# Nanobody variants against a Vibrio ferric siderophore reductase domain protein

The target was a ferric siderophore reductase C-terminal domain-containing protein from Vibrio.

Target sequence: MQDTFHQQLFSACEQISPYLAGHITQPDENMLRYNHSNEAFFEQLYSSLKTAHPEAGNGYWLTRCWDLATWQPLYIAFISVYGFRTLPDFHEFGQSQMGTFVAGFCFASSSHRHGEITELVPHAAEQLSQLFESYRVQLDEQYRCRPGFVKHLLADAIINCCLKLKAFDPSLSLDDVRNNAAMWLSAFQLPLDQIANIRESNNQEDNGMISYVRKSCCLVYKTTQGTLCEDCPRLKN

Starting nanobody, numbered sequentially along the chain: QLQLVESGGGLVQAGGSMRLSCAASRNIRYLGMGWHRQAPGKQRELVAKIWLLQITYADSVKGRFTISRDNTKNTVYLQMNSLKVEDTAVYYCAAGEFEEDKLYWGQGTQVTVSS

Computed backbone of the complex, before any changes:
Amino acid sequence: MQDTFHQQLFSACEQISPYLAGHITQPDENMLRYNHSNEAFFEQLYSSLKTAHPEAGNGYWLTRCWDLATWQPLYIAFISVYGFRTLPDFHEFGQSQMGTFVAGFCFASSSHRHGEITELVPHAAEQLSQLFESYRVQLDEQYRCRPGFVKHLLADAIINCCLKLKAFDPSLSLDDVRNNAAMWLSAFQLPLDQIANIRESNNQEDNGMISYVRKSCCLVYKTTQGTLCEDCPRLKN
Amino acid sequence: QLQLVESGGGLVQAGGSMRLSCAASRNIRYLGMGWHRQAPGKQRELVAKIWLLQITYADSVKGRFTISRDNTKNTVYLQMNSLKVEDTAVYYCAAGEFEEDKLYWGQGTQVTVSS
């Protein structure tokens, strides 16, 4: 008996990251999800980050909340589209909190769509834009999560997902990665100017590698044990 | 850490067939895997790639070459049929992971197609 799309997707996701674990079940009231009041979820997540990293400041706590709320749906969308030419229904999607992390997810059913990448990317961006805007509005009610704040964080996250595709396909050129990024960013109606930060490394040790310098800072270095991210704009330009 | 070892190359007459193997040092089920080739005086080019359920072929080999994998043996194969002199190249196996920003390459195996 051949596994369903969702079974294969969940297996692939969990092998890529043990935190990316999925189930078919109805999202419950404690999950982060579309068309739901997520205020309690975000308040608990933000408070847990503040408790764990009181020295890091409100910029870090908010940035981390946003990045944690968006990472699973982005990873799932990229794995689904490029690995399966298929897209699950993110209107049925729910996410769990695990301590100071957002890990584990569900879909209410096996609903999905097959298609070509050029068809699936607009569908993914539409669903995820709706989902992420609902998160932003609810975060903004308490933590000043303005559209300009998340715009560059989301663009950085999308570009980083495009770079991860090079890890699966060494034939992708710099132009291919930039074109994929342009397709996704355009579909999300996000600015394209950050694509210019995708380039071949100037480092003598890594000559010819494709890298990215983020526009927005992850702020992990403000934690007691954190250091600058590899792609951090605060690293020496 | 991932090691890739290609085998199966050699000399073959035009119109013949050959199967290349790429043994990996660990599980390959969810890795992006591919075959590339480099002919004398040319740049390395994609031949075929496989990730999850998706397979892609270069136009020049479509219909003649087949990529497959055996997850129990951690091995990826390239079945090459109806070989042409233009297929003469060093063939390289490549692999990568979604979370890891590293690409792994084998040392290559020579395929020579004689007329």

All structures and binding effects described here were computed, not measured.

## K49H, L52F and E97L

We begin with three substitutions in the nanobody. In CDR2, K49 formed a salt bridge with target D169, and L52 rested against target A12, G83 and F84. In CDR3, E97 grazed target A167 and F168.

The variant was predicted to bind worse than the start. It could not be placed reliably on the target, so the cause remained open.

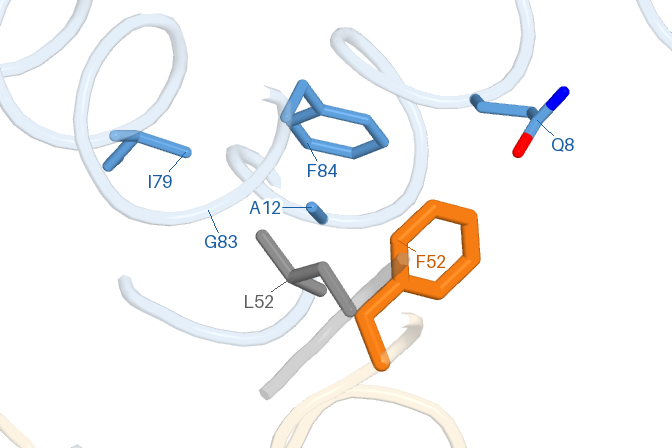
L52F is shown near target A12, G83 and F84, with the old side chain gray, the new one orange and target residues blue. Only one of the repeated predictions is pictured each time, with dashes for its possible hydrogen bonds; only those that persist from model to model count as bonds in the text.

## G32I, W51L and F98W

Back on the starting design, G32 brushed target F168. W51 lay against target I79, Y82, G83 and F168, and F98 against target I16, Y75, K164 and F168.

With all three replaced, computed binding went down, and the pose was uncertain. The fit to this largely hydrophobic surface may have suffered, though we cannot blame any one substitution.

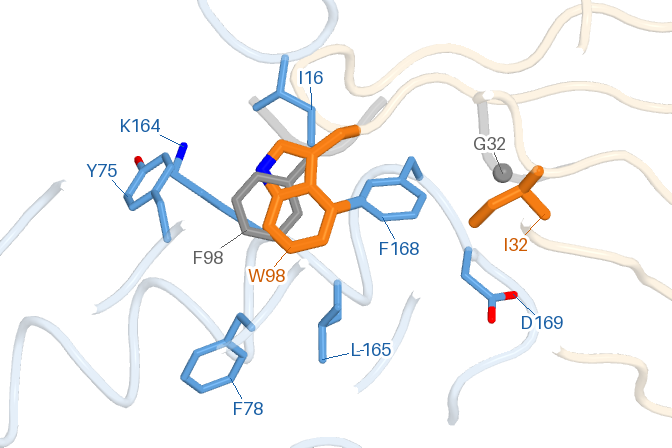
F98W and G32I appear with target residues including I16, Y75 and F168.

## F98L

What about changing F98 alone? Leucine removed the ring that met target I16, Y75, K164 and F168, while keeping the position hydrophobic.

The result was a predicted loss. No dependable pose emerged, but leucine probably could not replace the broad, flat surface of phenylalanine.

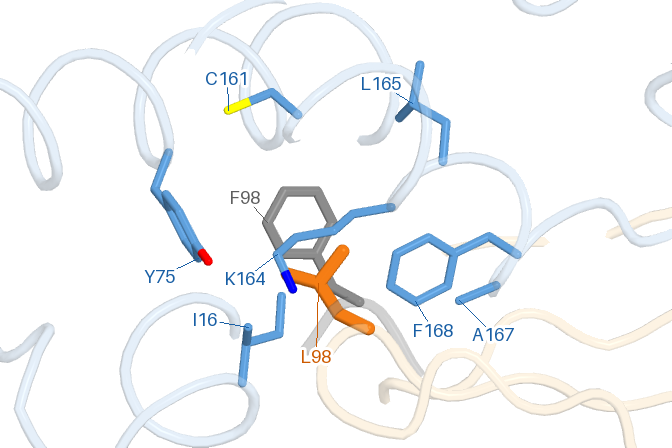
F98L is shown among target I16, Y75, K164 and F168.

## E100T

Further along CDR3, threonine replaced a glutamate that only skimmed target A167.

Computed binding was essentially unchanged, so the start remained the best design so far. T100 made no lasting contact, suggesting a peripheral position, although F98 now reached target I79 and E99 gained a backbone hydrogen bond with target K164.

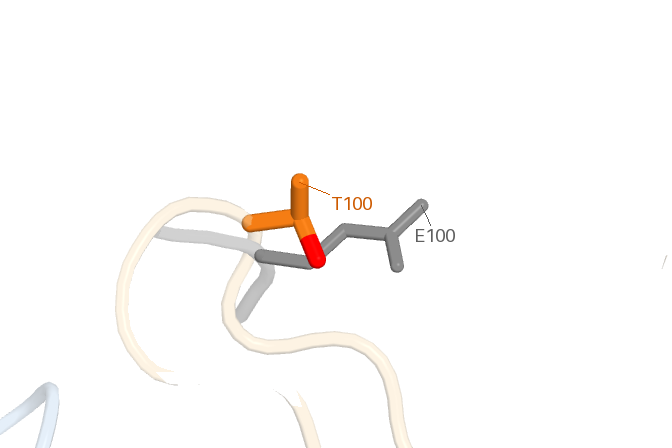
E100T is shown with no target residue close enough to draw.

## K49Q, L53V and E100D

Here K49 lost the charge that paired with target D169. Also replaced were L53, which touched target F84 and shared a backbone hydrogen bond with target G83, and E100, at the edge of target A167.

This variant ranked lower than the start. Without a trustworthy pose, the contacts offered no explanation.

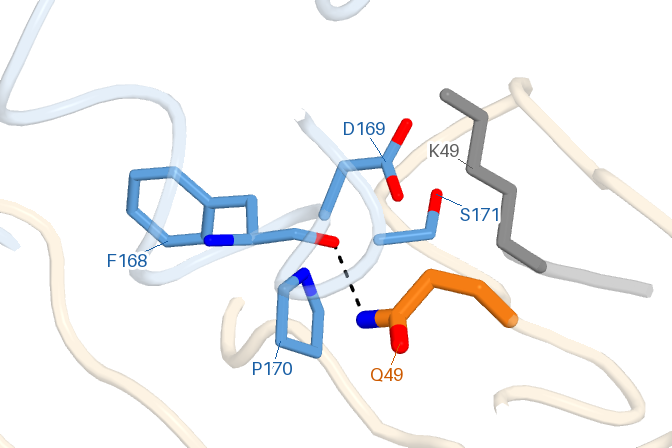
K49Q appears beside target F168, D169, P170 and S171.

## Y30M, Q54D and A94L

In CDR1, Y30 lay along target S11, A12 and Q15. Q54 met target G83, F84 and R85, while A94 had no consistent contact.

The combination was expected to be a weaker binder. Its placement was unresolved, and the three effects could not be separated.

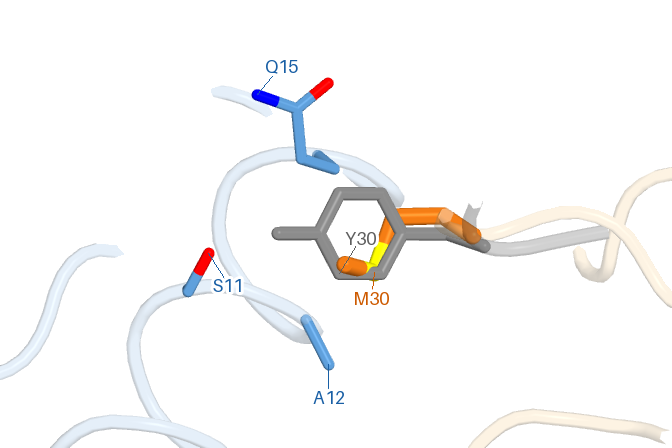
Y30M is shown with target S11, A12 and Q15.

## L103T

Now consider L103 in CDR3, which leaned on target A167 and P170. Threonine offered a shorter side chain with a hydroxyl group.

This brought a large predicted gain, and the variant became the best design so far. T103 kept the contact with target P170 and hydrogen-bonded to the backbone of target A167. A compact polar residue probably suited this spot because it could satisfy an exposed backbone group without crowding.

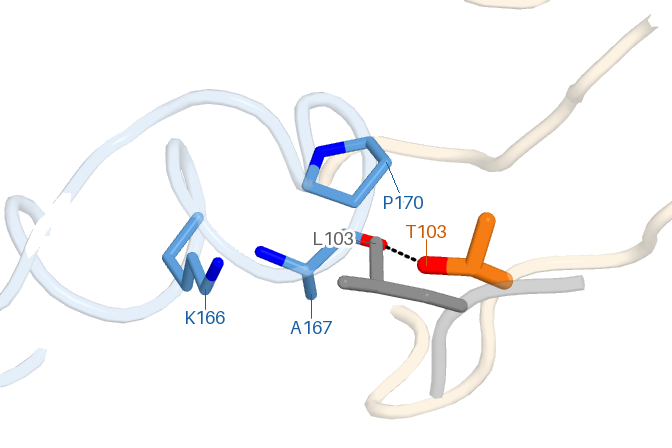
L103T appears next to target K166, A167 and P170.

## D101G

With T103 carried forward, glycine replaced D101, a CDR3 residue with no stable target contact.

Computed binding went up, and this substitution was also kept. G101 lightly touched target K164 and A167, while E99 exchanged its salt bridge with target K164 for a backbone hydrogen bond. Glycine's conformational freedom may have let the loop settle more comfortably.

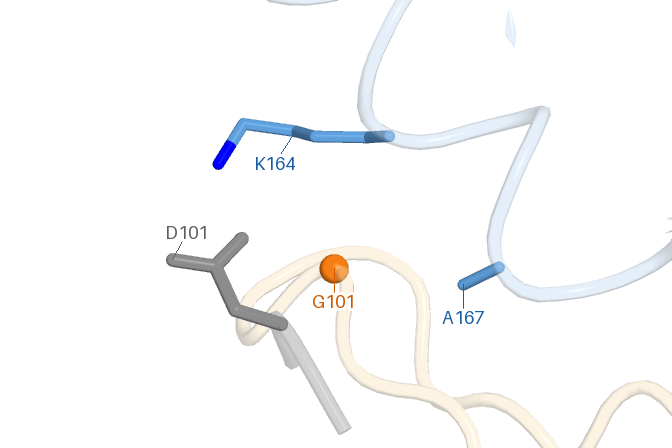
D101G is shown near target K164 and A167.

## G96V

The next variant removed a glycine from the same loop. G96, which made only glancing contact with target A167 and F168, became valine.

It was predicted to bind far worse than the best design so far, and no reliable pose was found. Perhaps the branched side chain lacked room, or the loop needed a backbone shape that favors glycine.

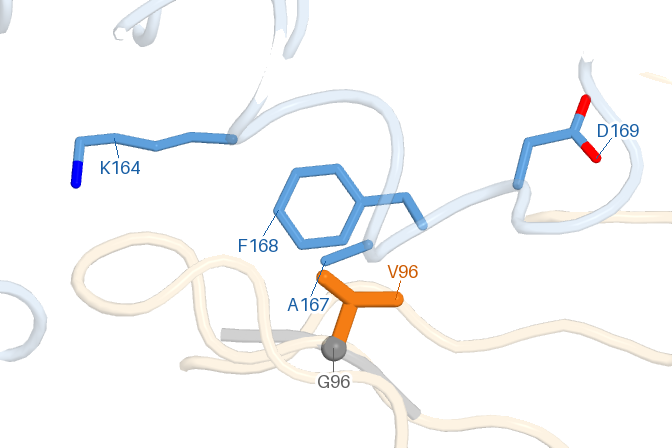
G96V is laid onto the earlier design's pose, near target K164, A167, F168 and D169.

## Y30F, L52I and E99L

Y30 lost its hydroxyl beside target S11, A12 and Q15, and L52 changed its branching beside target A12, G83 and F84. Leucine replaced E99, which hydrogen-bonded to target Y75 and had a backbone bond with target K164.

Together they gave a predicted loss. F30 kept its neighbors, but I52 no longer reached target A12, and L99 touched target Y75 without the hydrogen bond. Framework H36 also left target P170. Any of these missing contacts could have contributed.

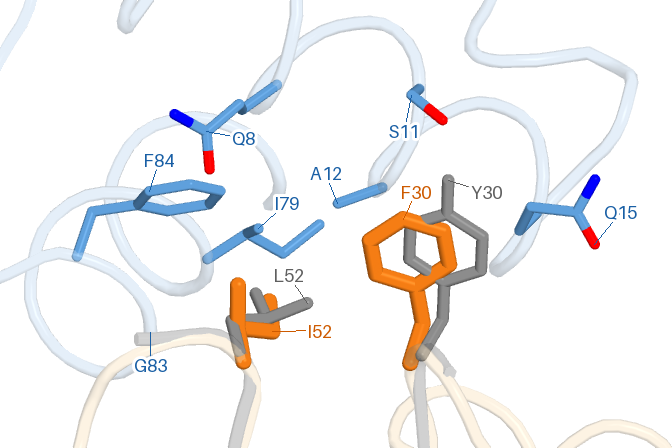
L52I and Y30F appear with target residues including A12, Q15, G83 and F84.

## T103Y

We return to T103, bonded to the backbone of target A167 and resting on target P170. Tyrosine also carries a hydroxyl, but on a large ring.

The variant ranked far lower. Yet Y103 hydrogen-bonded to the backbones of target K166 and A167 and touched the whole stretch through P170, while E99 regained its salt bridge with target K164. These added contacts did not explain the result, though accommodating the ring may have strained the fit.

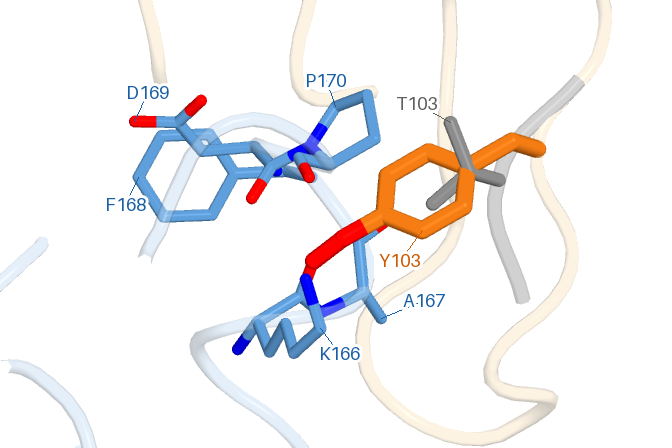
T103Y is shown along target K166 through P170.

## K102W

Next door, tryptophan replaced K102, which had only a faint contact with target A167.

Computed binding fell sharply, and the variant could not be positioned with confidence. Either the added bulk or the lost charge might have been responsible.

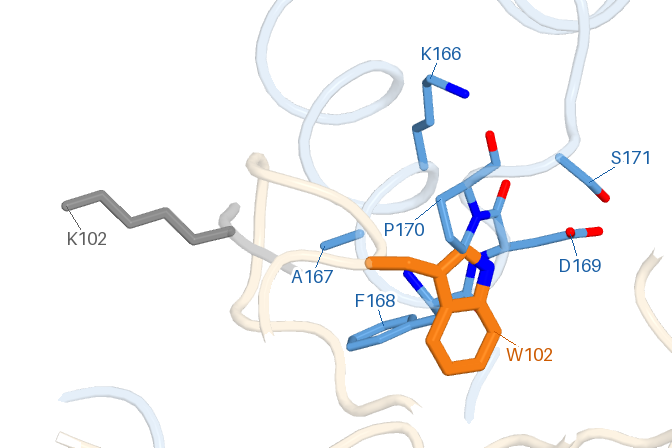
K102W is laid onto the earlier design's pose, beside target K166 through S171.

## M33V, T56D and E100T

These substitutions, one in each CDR, were made on the design carrying T103 and G101. None of the outgoing residues touched the target consistently.

The variant was predicted to bind better and became the best design so far. D56 formed a salt bridge with target R85, while V33 and T100 made no persistent contact. Meanwhile, H36 left target P170, and K49 lost its contact and salt bridge with target D169. The new charge pair was a plausible source of the gain, but T56D was never tried alone.

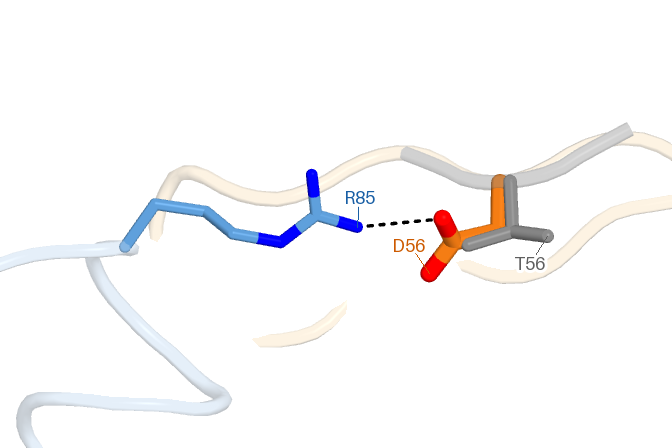
T56D is shown with target R85.

## Y30R, L53S and E97W

On that new background, arginine replaced the Y30 ring lying on target S11, A12 and Q15. Serine replaced L53 beside target G83 and F84, and tryptophan replaced E97 at the fringe of target A167 and F168.

A large predicted loss followed. R30 retained only target Q15. S53 kept its contacts and added a hydrogen bond to the backbone of target G83, while W97 stayed marginal. H36 regained target P170, but E99 lost its hydrogen bond to target Y75. That loss and the reduced packing at position 30 may have outweighed the additions.

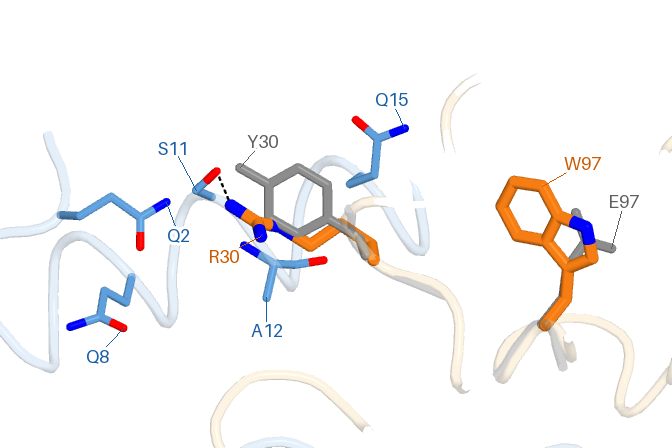
Y30R and E97W appear with target residues including S11, A12 and Q15.

## L52Y

Here tyrosine alone replaced the leucine nestled against target A12, G83 and F84.

This variant was expected to be a much weaker binder. Y52 kept target A12 and F84 and, along with L53, reached target Q8, but it lost target G83. Elsewhere, L46 parted from target D169, Q54 from target F84, and F98 from target F78. Such scattered losses suggested that the larger ring shifted the whole nanobody.

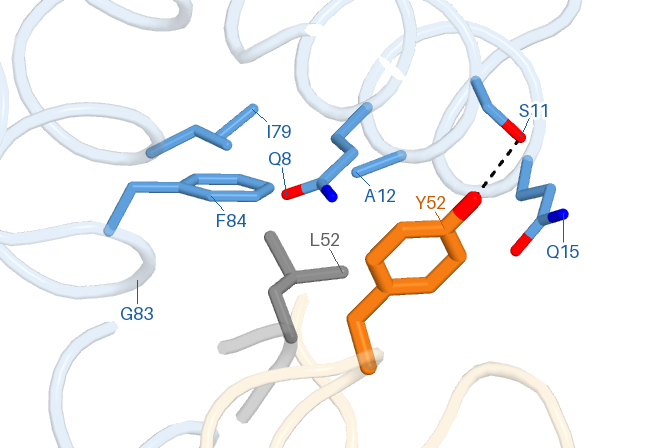
L52Y is shown among target Q8, A12, G83 and F84.

## L103T, D101G, M33V, T56D and E100T together

The best design overall carried these five substitutions. It ranked far higher than the start, and its interface was predicted with confidence.

Final sequence: QLQLVESGGGLVQAGGSMRLSCAASRNIRYLGVGWHRQAPGKQRELVAKIWLLQIDYADSVKGRFTISRDNTKNTVYLQMNSLKVEDTAVYYCAAGEFETGKTYWGQGTQVTVSS

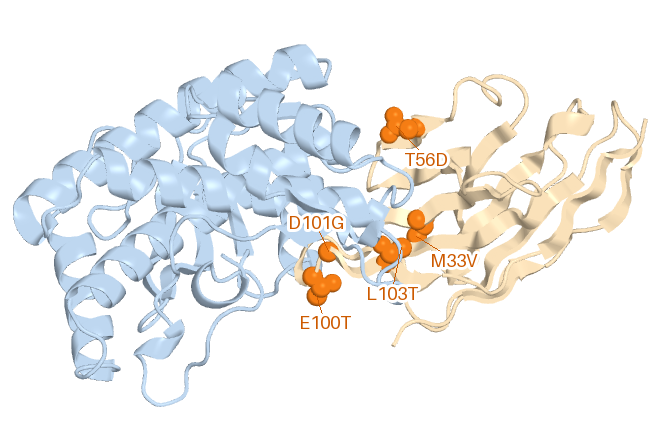
The final complex is shown with the target pale blue, the binder pale orange and side chains that differ from the start as orange spheres.

So what did this target want from a binder? The predictions favored an aromatic center, with W51 against target I79, Y82, G83 and F168, and F98 against a patch including target I16, Y75, F78 and F168. Beside them, leucine suited position 52, the backbones of L53 and Q54 bonded to target G83, and Y30 covered target S11, A12 and Q15. Framework L46 and W105 met target D169 and P170, respectively.

Around that center, the favored design had a small hydrogen-bonding residue at 103, glycine at 96 and 101, glutamate at 99 facing target Y75 and, less certainly, an acid at 56 facing target R85. The predictions argued against leucine at 98 and against added bulk at 52, 96, 102 or 103, even where a bigger side chain touched more of the target.